Researcher: The target is thioredoxin from Paenibacillus, and the binder is an antibody Fv.

Target sequence: MAIQHATDQNFNQLVQGNGVTVVNFWASWCGPCRMYAPILEAFANEAEGKVSVIKVNVDENPVTSAQYSIMSIPSTLIFQNSTLKYKETGILPARTLRTLVTGEAE

Starting design: VH: QVQLVQSGAEVKKPGASVKVSCKASGYTNTFAYMHWVRQAPGQGLEWMGRIFPGDGKTKYAPRLQDRVTMTRDTSTSTVYMELSSLRSEDTAVYYCARLRTVPDPGMAVWGQGTTVTVSS VL: DVVMTQSPLSLPVTLGQPASISCKSSQSLLSRIRGNALNWFQQRPGQSPRRLIYKASDRASGVPDRFSGSGSGTDFTLKISRVEAEDVGVYYCMQSLQLPRTFGQGTRLEIK

Computed backbone of the complex, before any changes:
């Protein structure tokens, strides 16, 4: 699958390792999260096999949400080589996601 | 890990074209830009352009945009740079480079360089 | 285009002594999302360039800790705490904020 859904139990394993992992914190009641979802899906399909994309439901995963001080959703975290490099709230345009993952502006 | 292997040296006459290839080996990632940079003898580095192999979109240096074309072949993990209407001042070493890679976005990888000599 | 200006262009250094190279950009390289879009490359004689520093201060993998980068906005510095014989070569800064990518003129480091 292009997008994995993490839990409090497996989150740390899913962000470990070499490479880039994009993490989205969301909830079903979140309108802006529904607007962001198709952007994330398109990105995940384009990047399949190259970049890991993970979603974390904040209602179901309070430990992970607290660990990263998720105060509003949607939020996007980007891990590079197991290290958190970027944290931003709100909907990120596709061009911004590509910039953050590639490390280069369009 | 990732290696960029370029095609061999070329000798060309003024007015001709040259096409240099750059093949990624090790692991391949079409979700990273490939850049071309050249270096004339005894001179600094000049950025020529880039291509995103995933969709083939390019951006070229304005000084070269009328003469340069970059393409890719995703089946062979190869990108190409073609420079037309060659002049003696195009004599240089031509490099392909990944300036940030997935999974190691902090590392740059450069090809070995391709010497292009333009002489009458 | 963003103009990148390096100084000095030639830098003779005694082995074991520190070295410092300046790079100035014609406009700020600071981005809210990417930080300072400034890179340092080393080109040893006869070799392809190698990245030393990205984001102005982050050392690339495998680069010795005697290399450090600093600065923000328009003024950046590469420092080598103790120069070794293998450090001979040309050092280039490059901005990655926008296209075209632009390089400084290069600083040739040599042992005197």
């Amino acid at each position: 699958m292009a997008i994995q859904h993490a839990t409090d139990q497996n989150f740390n394993q899913l962000v470990q390792g070499n490479g880039v992992t994009v993490v989205n914190f969301w909830a079903s009641w979140c309108g802006p999260c529904r607007m962001y979802a198709p952007i994330l899906e398109a990105f995940a399909n384009e990047a399949e096999g190259k970049v890991s994309v993970i979603k974390v439901n904040v209602d179901e995963n309070p430990v992970t949400s607290a660990q990263y001080s998720i105060m509003s959703i949607p939020s996007t975290l980007i891990f590079q080589n197991s290290t958190l490099k970027y944290k931003e709230t709100g909907i990120l345009p596709a061009r911004t996601l590509r910039t953050l993952v590639t490390g280069e502006a369009e | 890990q990732v290696q960029l292997v370029q095609s061999g040296a070329e000798v060309k006459k003024p007015g001709a074209s040259v096409k240099v290839s750059c093949k990624a080996s090790g692991y391949t990632n079409t979700f990273a830009y490939m850049h071309w940079v050249r270096q004339a003898p005894g001179q600094g580095l000049e950025w020529m352009g880039r291509i995103f192999p995933g969709d083939g979109k390019t951006k070229y240096a304005p000084r070269l945009q009328d003469r340069v074309t970059m393409t890719r072949d995703t089946s062979t993990s190869t990108v190409y740079m073609e420079l037309s209407s060659l002049r003696s001042e195009d004599t240089a070493v031509y490099y392909c480079a990944r300036l940030r890679t997935v999974p190691d976005p902090g590392m740059a990888v450069w090809g070995q360089g391709t010497t292009v000599t333009v002489s009458s | 285009d963003v103009v990148m200006t390096q100084s000095p262009l030639s830098l003779p250094v005694t082995l074991g002594q520190p070295a410092s190279i300046s790079c100035k950009s014609s406009q700020s390289l600071l981005s809210r999302i990417r930080g300072n879009a400034l890179n340092w490359f080393q080109q040893r004689p006869g070799q392809s360039p190698r990245r030393l520093i990205y984001k102005a201060s982050d050392r690339a993998s495998g680069v010795p800790d005697r290399f450090s980068g600093s600065g923000s906005g328009t003024d950046f510095t590469l420092k080598i705490s103790r120069v070794e014989a293998e450090d001979v070569g040309v050092y280039y800064c490059m901005q990655s904020l926008q296209l075209p990518r632009t390089f400084g003129q290069g600083t040739r480091l040599e042992i005197k």

Where is the site?

Modeller: It covers the target's last helix and tail, plus a neighbouring helix, strands and loops. All structures and binding effects here are computed, not measured. HC and LC mark the binder's heavy and light chains, each numbered sequentially.

Researcher: HC Tyr33 rests against target Thr102 and Glu104, and HC Phe52 against target Arg98. What does HC Y33K + F52W do?

Modeller: Predicted affinity is lower than for the start, which remains the reference, our best design so far. No reliable pose emerges, so contacts cannot explain the drop.

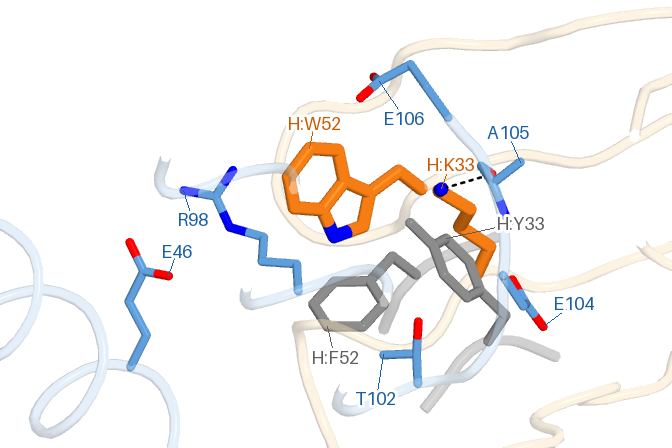
HC Y33K + F52W, old side chains gray and new ones orange, near target Arg98, Thr102 and Glu104 in blue. Each close-up shows one of several predicted models, with close polar atoms joined by dashes; the description keeps to bonds found in a majority of the models.

Researcher: HC Y33R + D55E replaces that tyrosine and an aspartate salt-bridged to target Arg98. What follows?

Modeller: This variant has lower predicted affinity and no dependable pose. Losing the ring or lengthening the acid could be responsible.

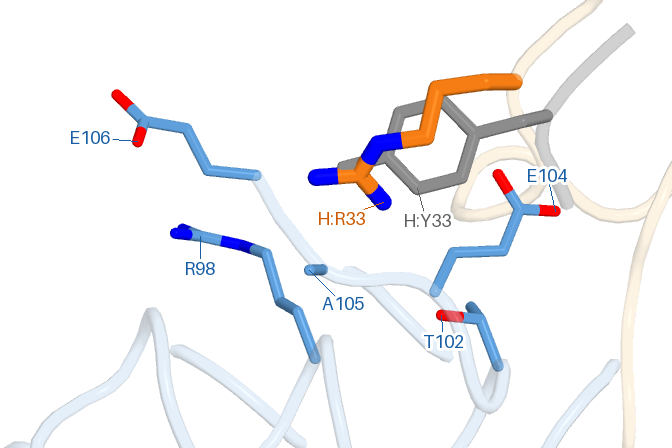
HC Y33R near target Arg98, Thr102 and Glu104.

Researcher: And HC F52S + LC R32K, changing the ring on target Arg98 and an arginine paired with target Glu88?

Modeller: Predicted affinity is lower, and the placement is uncertain. Lysine keeps the charge while serine probably sacrifices packing, but their effects are not separated.

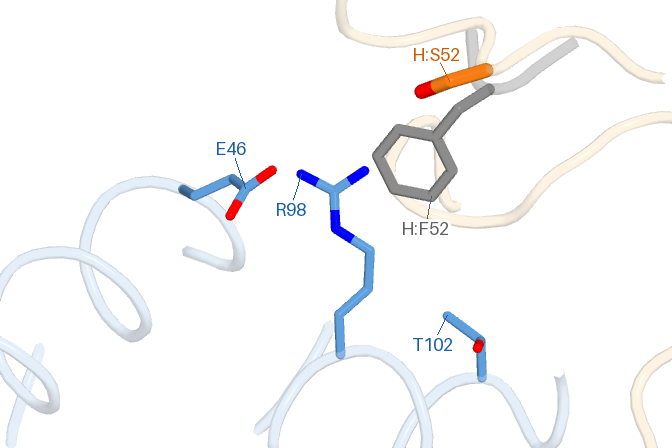
HC F52S, overlaid on the reference pose, near target Glu46, Arg98 and Thr102.

Researcher: HC Thr28 makes no lasting target contact. What about HC T28Q?

Modeller: Predicted affinity is essentially unchanged. Glutamine finds no steady partner either, although HC Thr30 gains a hydrogen bond to target Lys50. The reference stays.

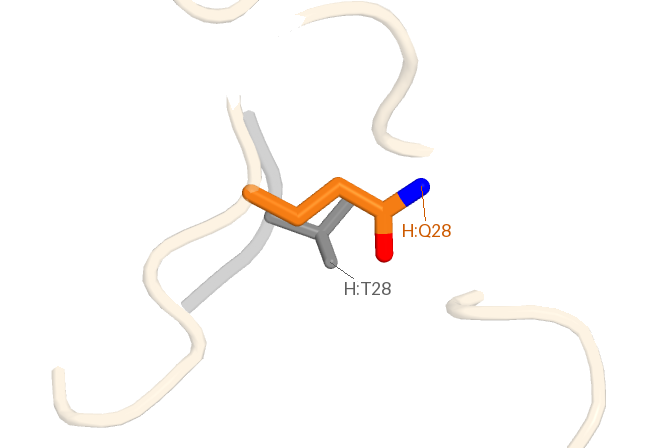
HC T28Q, with no target residue close enough to draw.

Researcher: What if HC F52Y adds just a hydroxyl to the ring against target Arg98?

Modeller: That alone lowers predicted affinity and leaves no trustworthy pose. Since the tryptophan and serine variants also fall, phenylalanine's size and nonpolar character may both matter.

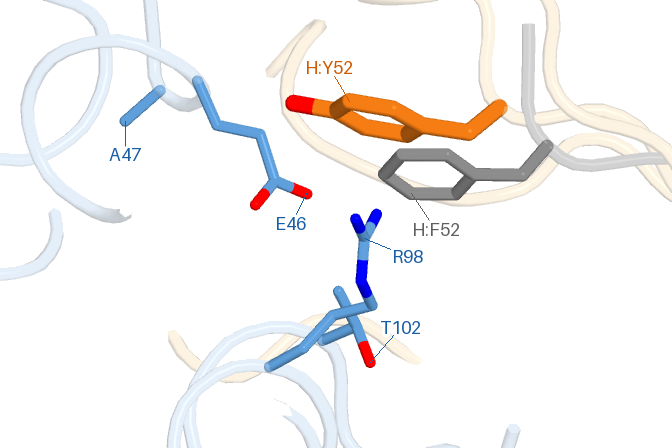
HC F52Y near target Glu46, Ala47, Arg98 and Thr102.

Researcher: HC T30Q + F52Q changes that ring and a threonine grazing target Lys50. How does it fare?

Modeller: It comes out lower in predicted affinity, with its pose unresolved. That fits a preference for HC Phe52, though either glutamine could contribute.

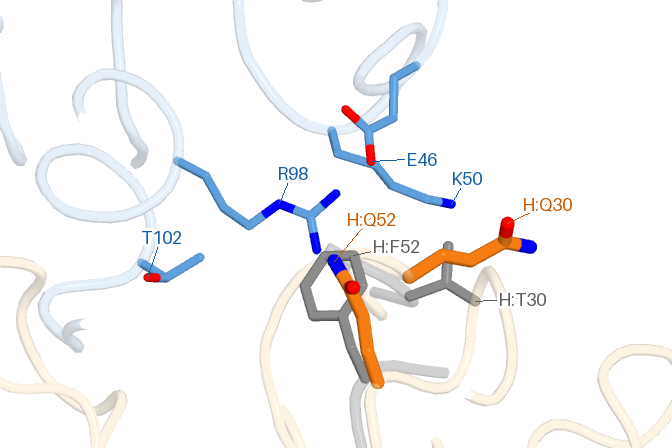
HC T30Q + F52Q, superimposed on the reference pose, near target Lys50 and Arg98.

Researcher: HC Phe31 nestles among target Phe43, Glu46, Ala47, Lys50, Val51, Val101 and Thr102, while HC Lys57 has no steady partner. What about HC F31Y + K57D?

Modeller: Predicted affinity is much higher, and this becomes the reference. HC Tyr31 keeps those neighbours and adds target Arg98. HC Thr101 gains a backbone hydrogen bond to target Thr102, which HC Tyr33 stops touching. Tyrosine plausibly suits a greasy pocket with a charged rim, whereas HC Asp57 lies near the like charge of target Glu106. Still, neither replacement can be credited alone.

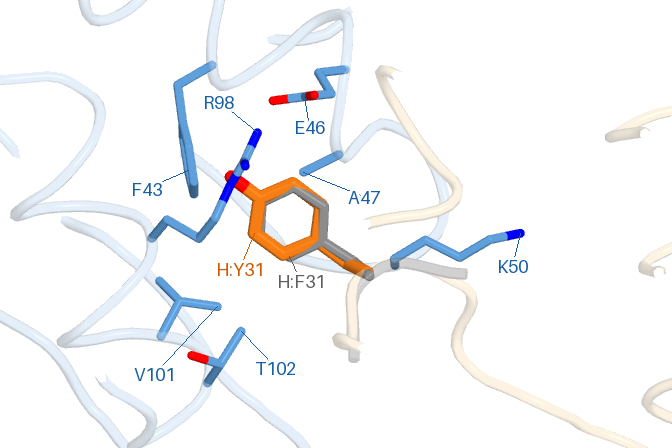
HC F31Y among target Phe43, Glu46, Arg98 and Val101.

Researcher: HC Thr101 now hydrogen-bonds to the backbone of target Thr102 and Gly103, and HC Pro103 brushes target Gln80 and Asn81. What does HC T101G + P103N give?

Modeller: Lower predicted affinity. The asparagine hydrogen-bonds to target Gly19 and Asn81, but the glycine holds no steady contact, and HC Val102 loses its packing. Adding glycine while removing proline may loosen this CDR-H3 loop too much.

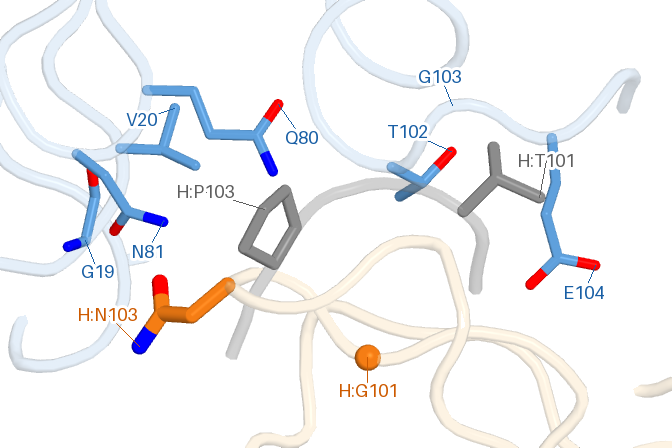
HC T101G + P103N near target Gly19, Asn81, Thr102 and Gly103.

Researcher: And HC P103Y + LC R101Y, replacing that proline and an arginine hydrogen-bonded to target Ala105's backbone?

Modeller: Predicted affinity is higher, so both replacements join the reference. LC Tyr101 keeps that bond, packs against target Ala105 and hydrogen-bonds to target Glu104. HC Tyr103 only skims target Gln80. A closer fit to the tail may outweigh several hydrogen bonds lost elsewhere, though neither replacement is isolated.

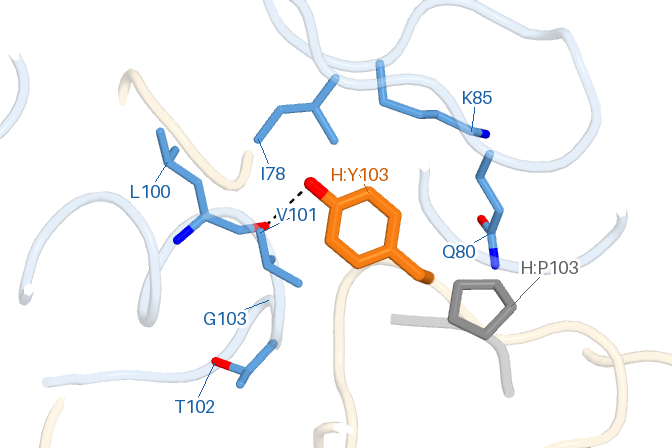
HC P103Y near target Gln80, Leu100 and Val101.

Researcher: LC Leu99 lies against target Ala105. Does LC L99Y matter?

Modeller: Predicted affinity stays about level, so leucine remains. Tyrosine reaches target Glu106 and bonds to target Ala105's backbone, while HC Arg50 shifts its hydrogen bond from the latter residue to the former. This may be an even trade.

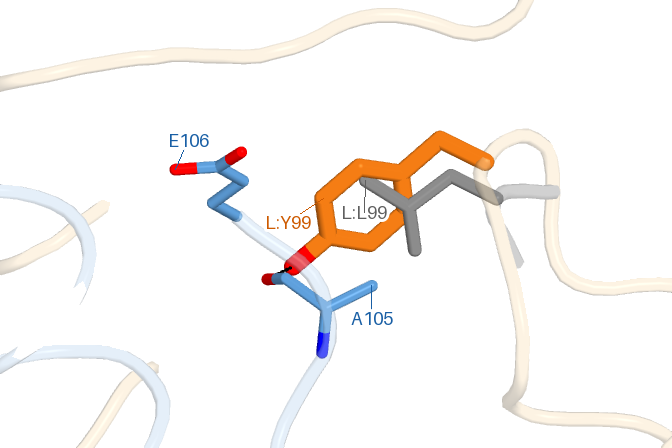
LC L99Y beside target Ala105 and Glu106.

Researcher: HC Val102 lightly touches target Gln80, and LC Ile33 sits against target Tyr86 and Leu100. What about HC V102L + LC I33M?

Modeller: There is little change in predicted affinity, and neither is kept. Leucine has no steady contact, while methionine covers the same patch as isoleucine, which seems to accept either hydrophobic side chain.

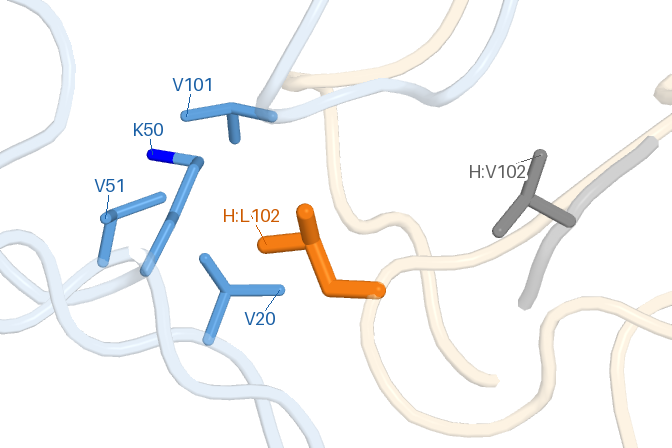
HC V102L near target Val20, Lys50, Val51 and Val101, with the reference binder overlaid on the new pose.

Researcher: HC Ala32 has no persistent target contact. What happens with HC A32T?

Modeller: Predicted affinity is lower. Threonine just reaches target Thr102, which hardly explains it. Its branched side chain might disturb the flanking HC Tyr31 and Tyr33.

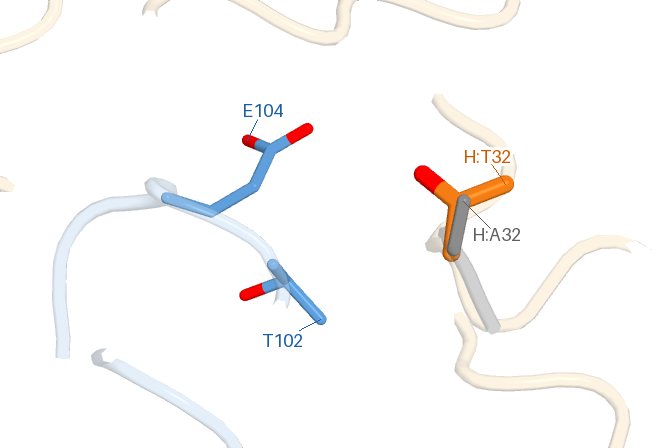
HC A32T near target Thr102 and Glu104.

Researcher: LC R34W + Y101M replaces an arginine against target Gly103 and the tyrosine bonded to target Glu104 and Ala105. The result?

Modeller: The pair lowers predicted affinity. Tryptophan adds contact with target Leu100, and HC Arg50 gains a salt bridge to target Glu104, but methionine merely grazes that glutamate. Losing both of tyrosine's hydrogen bonds is a plausible cost.

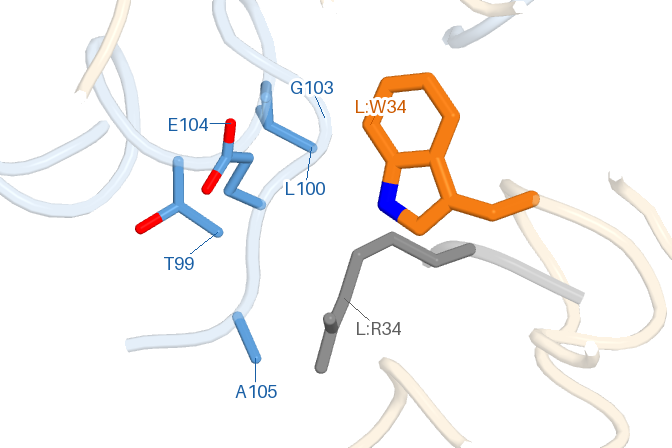
LC R34W near target Thr99, Leu100 and Gly103.

Researcher: HC Tyr31 fills its pocket and hydrogen-bonds to target Glu46, while HC Tyr33 again meets target Thr102 and Glu104. What about HC Y31Q + Y33R?

Modeller: Predicted affinity is much lower, with no reliable pose. Exchanging both rings for flexible polar side chains probably removes central packing, though each one's share is unknown.

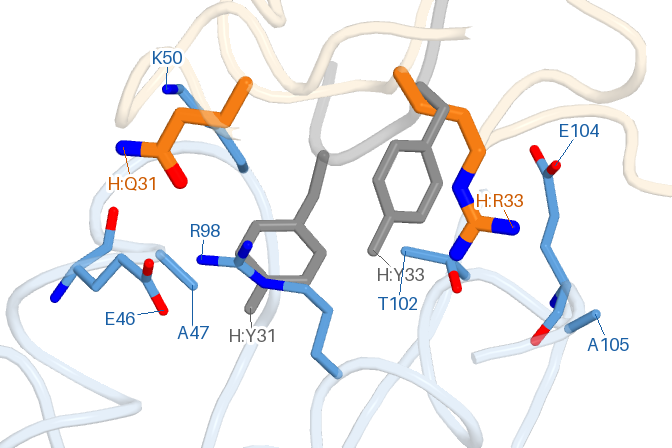
HC Y31Q + Y33R, placed on the reference pose, near target Glu46, Thr102 and Glu104.

Researcher: HC Thr30 makes glancing contact with target Lys50. What does HC T30D do?

Modeller: It gives higher predicted affinity and becomes the reference. Aspartate's contact is just as slight, so contacts do not explain the gain. Longer-range attraction to the lysine is one possibility.

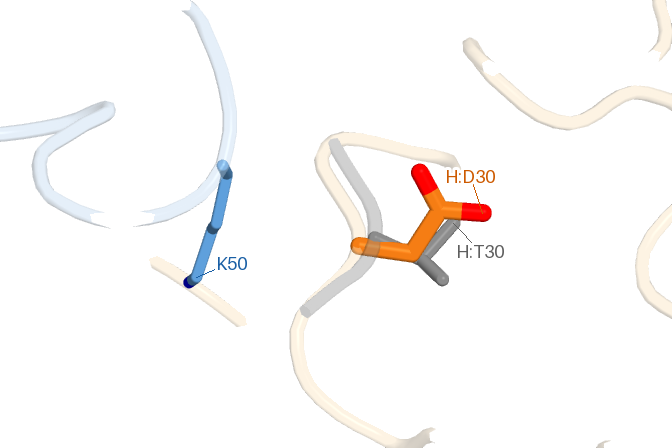
HC T30D beside target Lys50.

Researcher: Which design is best overall?

Modeller: The one carrying HC T30D + F31Y + K57D + P103Y and LC R101Y. Its predicted affinity is much higher than the start's, and its interface is confidently modelled.

Its sequence: VH: QVQLVQSGAEVKKPGASVKVSCKASGYTNDYAYMHWVRQAPGQGLEWMGRIFPGDGDTKYAPRLQDRVTMTRDTSTSTVYMELSSLRSEDTAVYYCARLRTVYDPGMAVWGQGTTVTVSS VL: DVVMTQSPLSLPVTLGQPASISCKSSQSLLSRIRGNALNWFQQRPGQSPRRLIYKASDRASGVPDRFSGSGSGTDFTLKISRVEAEDVGVYYCMQSLQLPYTFGQGTRLEIK

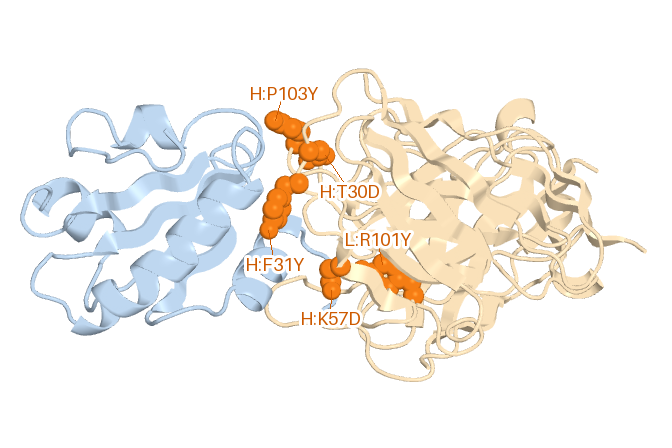
The final complex, target pale blue and binder pale orange, with side chains that differ from the start as orange spheres.

Researcher: What does this target want from a binder?

Modeller: The predictions favor an aromatic core: HC Tyr31 in the pocket between the helices, HC Tyr33 against target Thr102, and HC Phe52 against target Arg98, which also pairs with HC Asp55. At the tail, they favor hydrogen-bond donors, with LC Tyr101 and HC His35 engaging target Glu104. They also favor a hydrophobic residue at LC position 33, against target Tyr86 and Leu100, and aspartate at HC position 30.

They disfavor replacing HC Phe52, even with tyrosine, or enlarging HC Ala32 to threonine. Paired replacements also argue, less directly, against positive charge at HC position 33, a looser CDR-H3, and giving up the hydrogen bonds of LC Tyr101.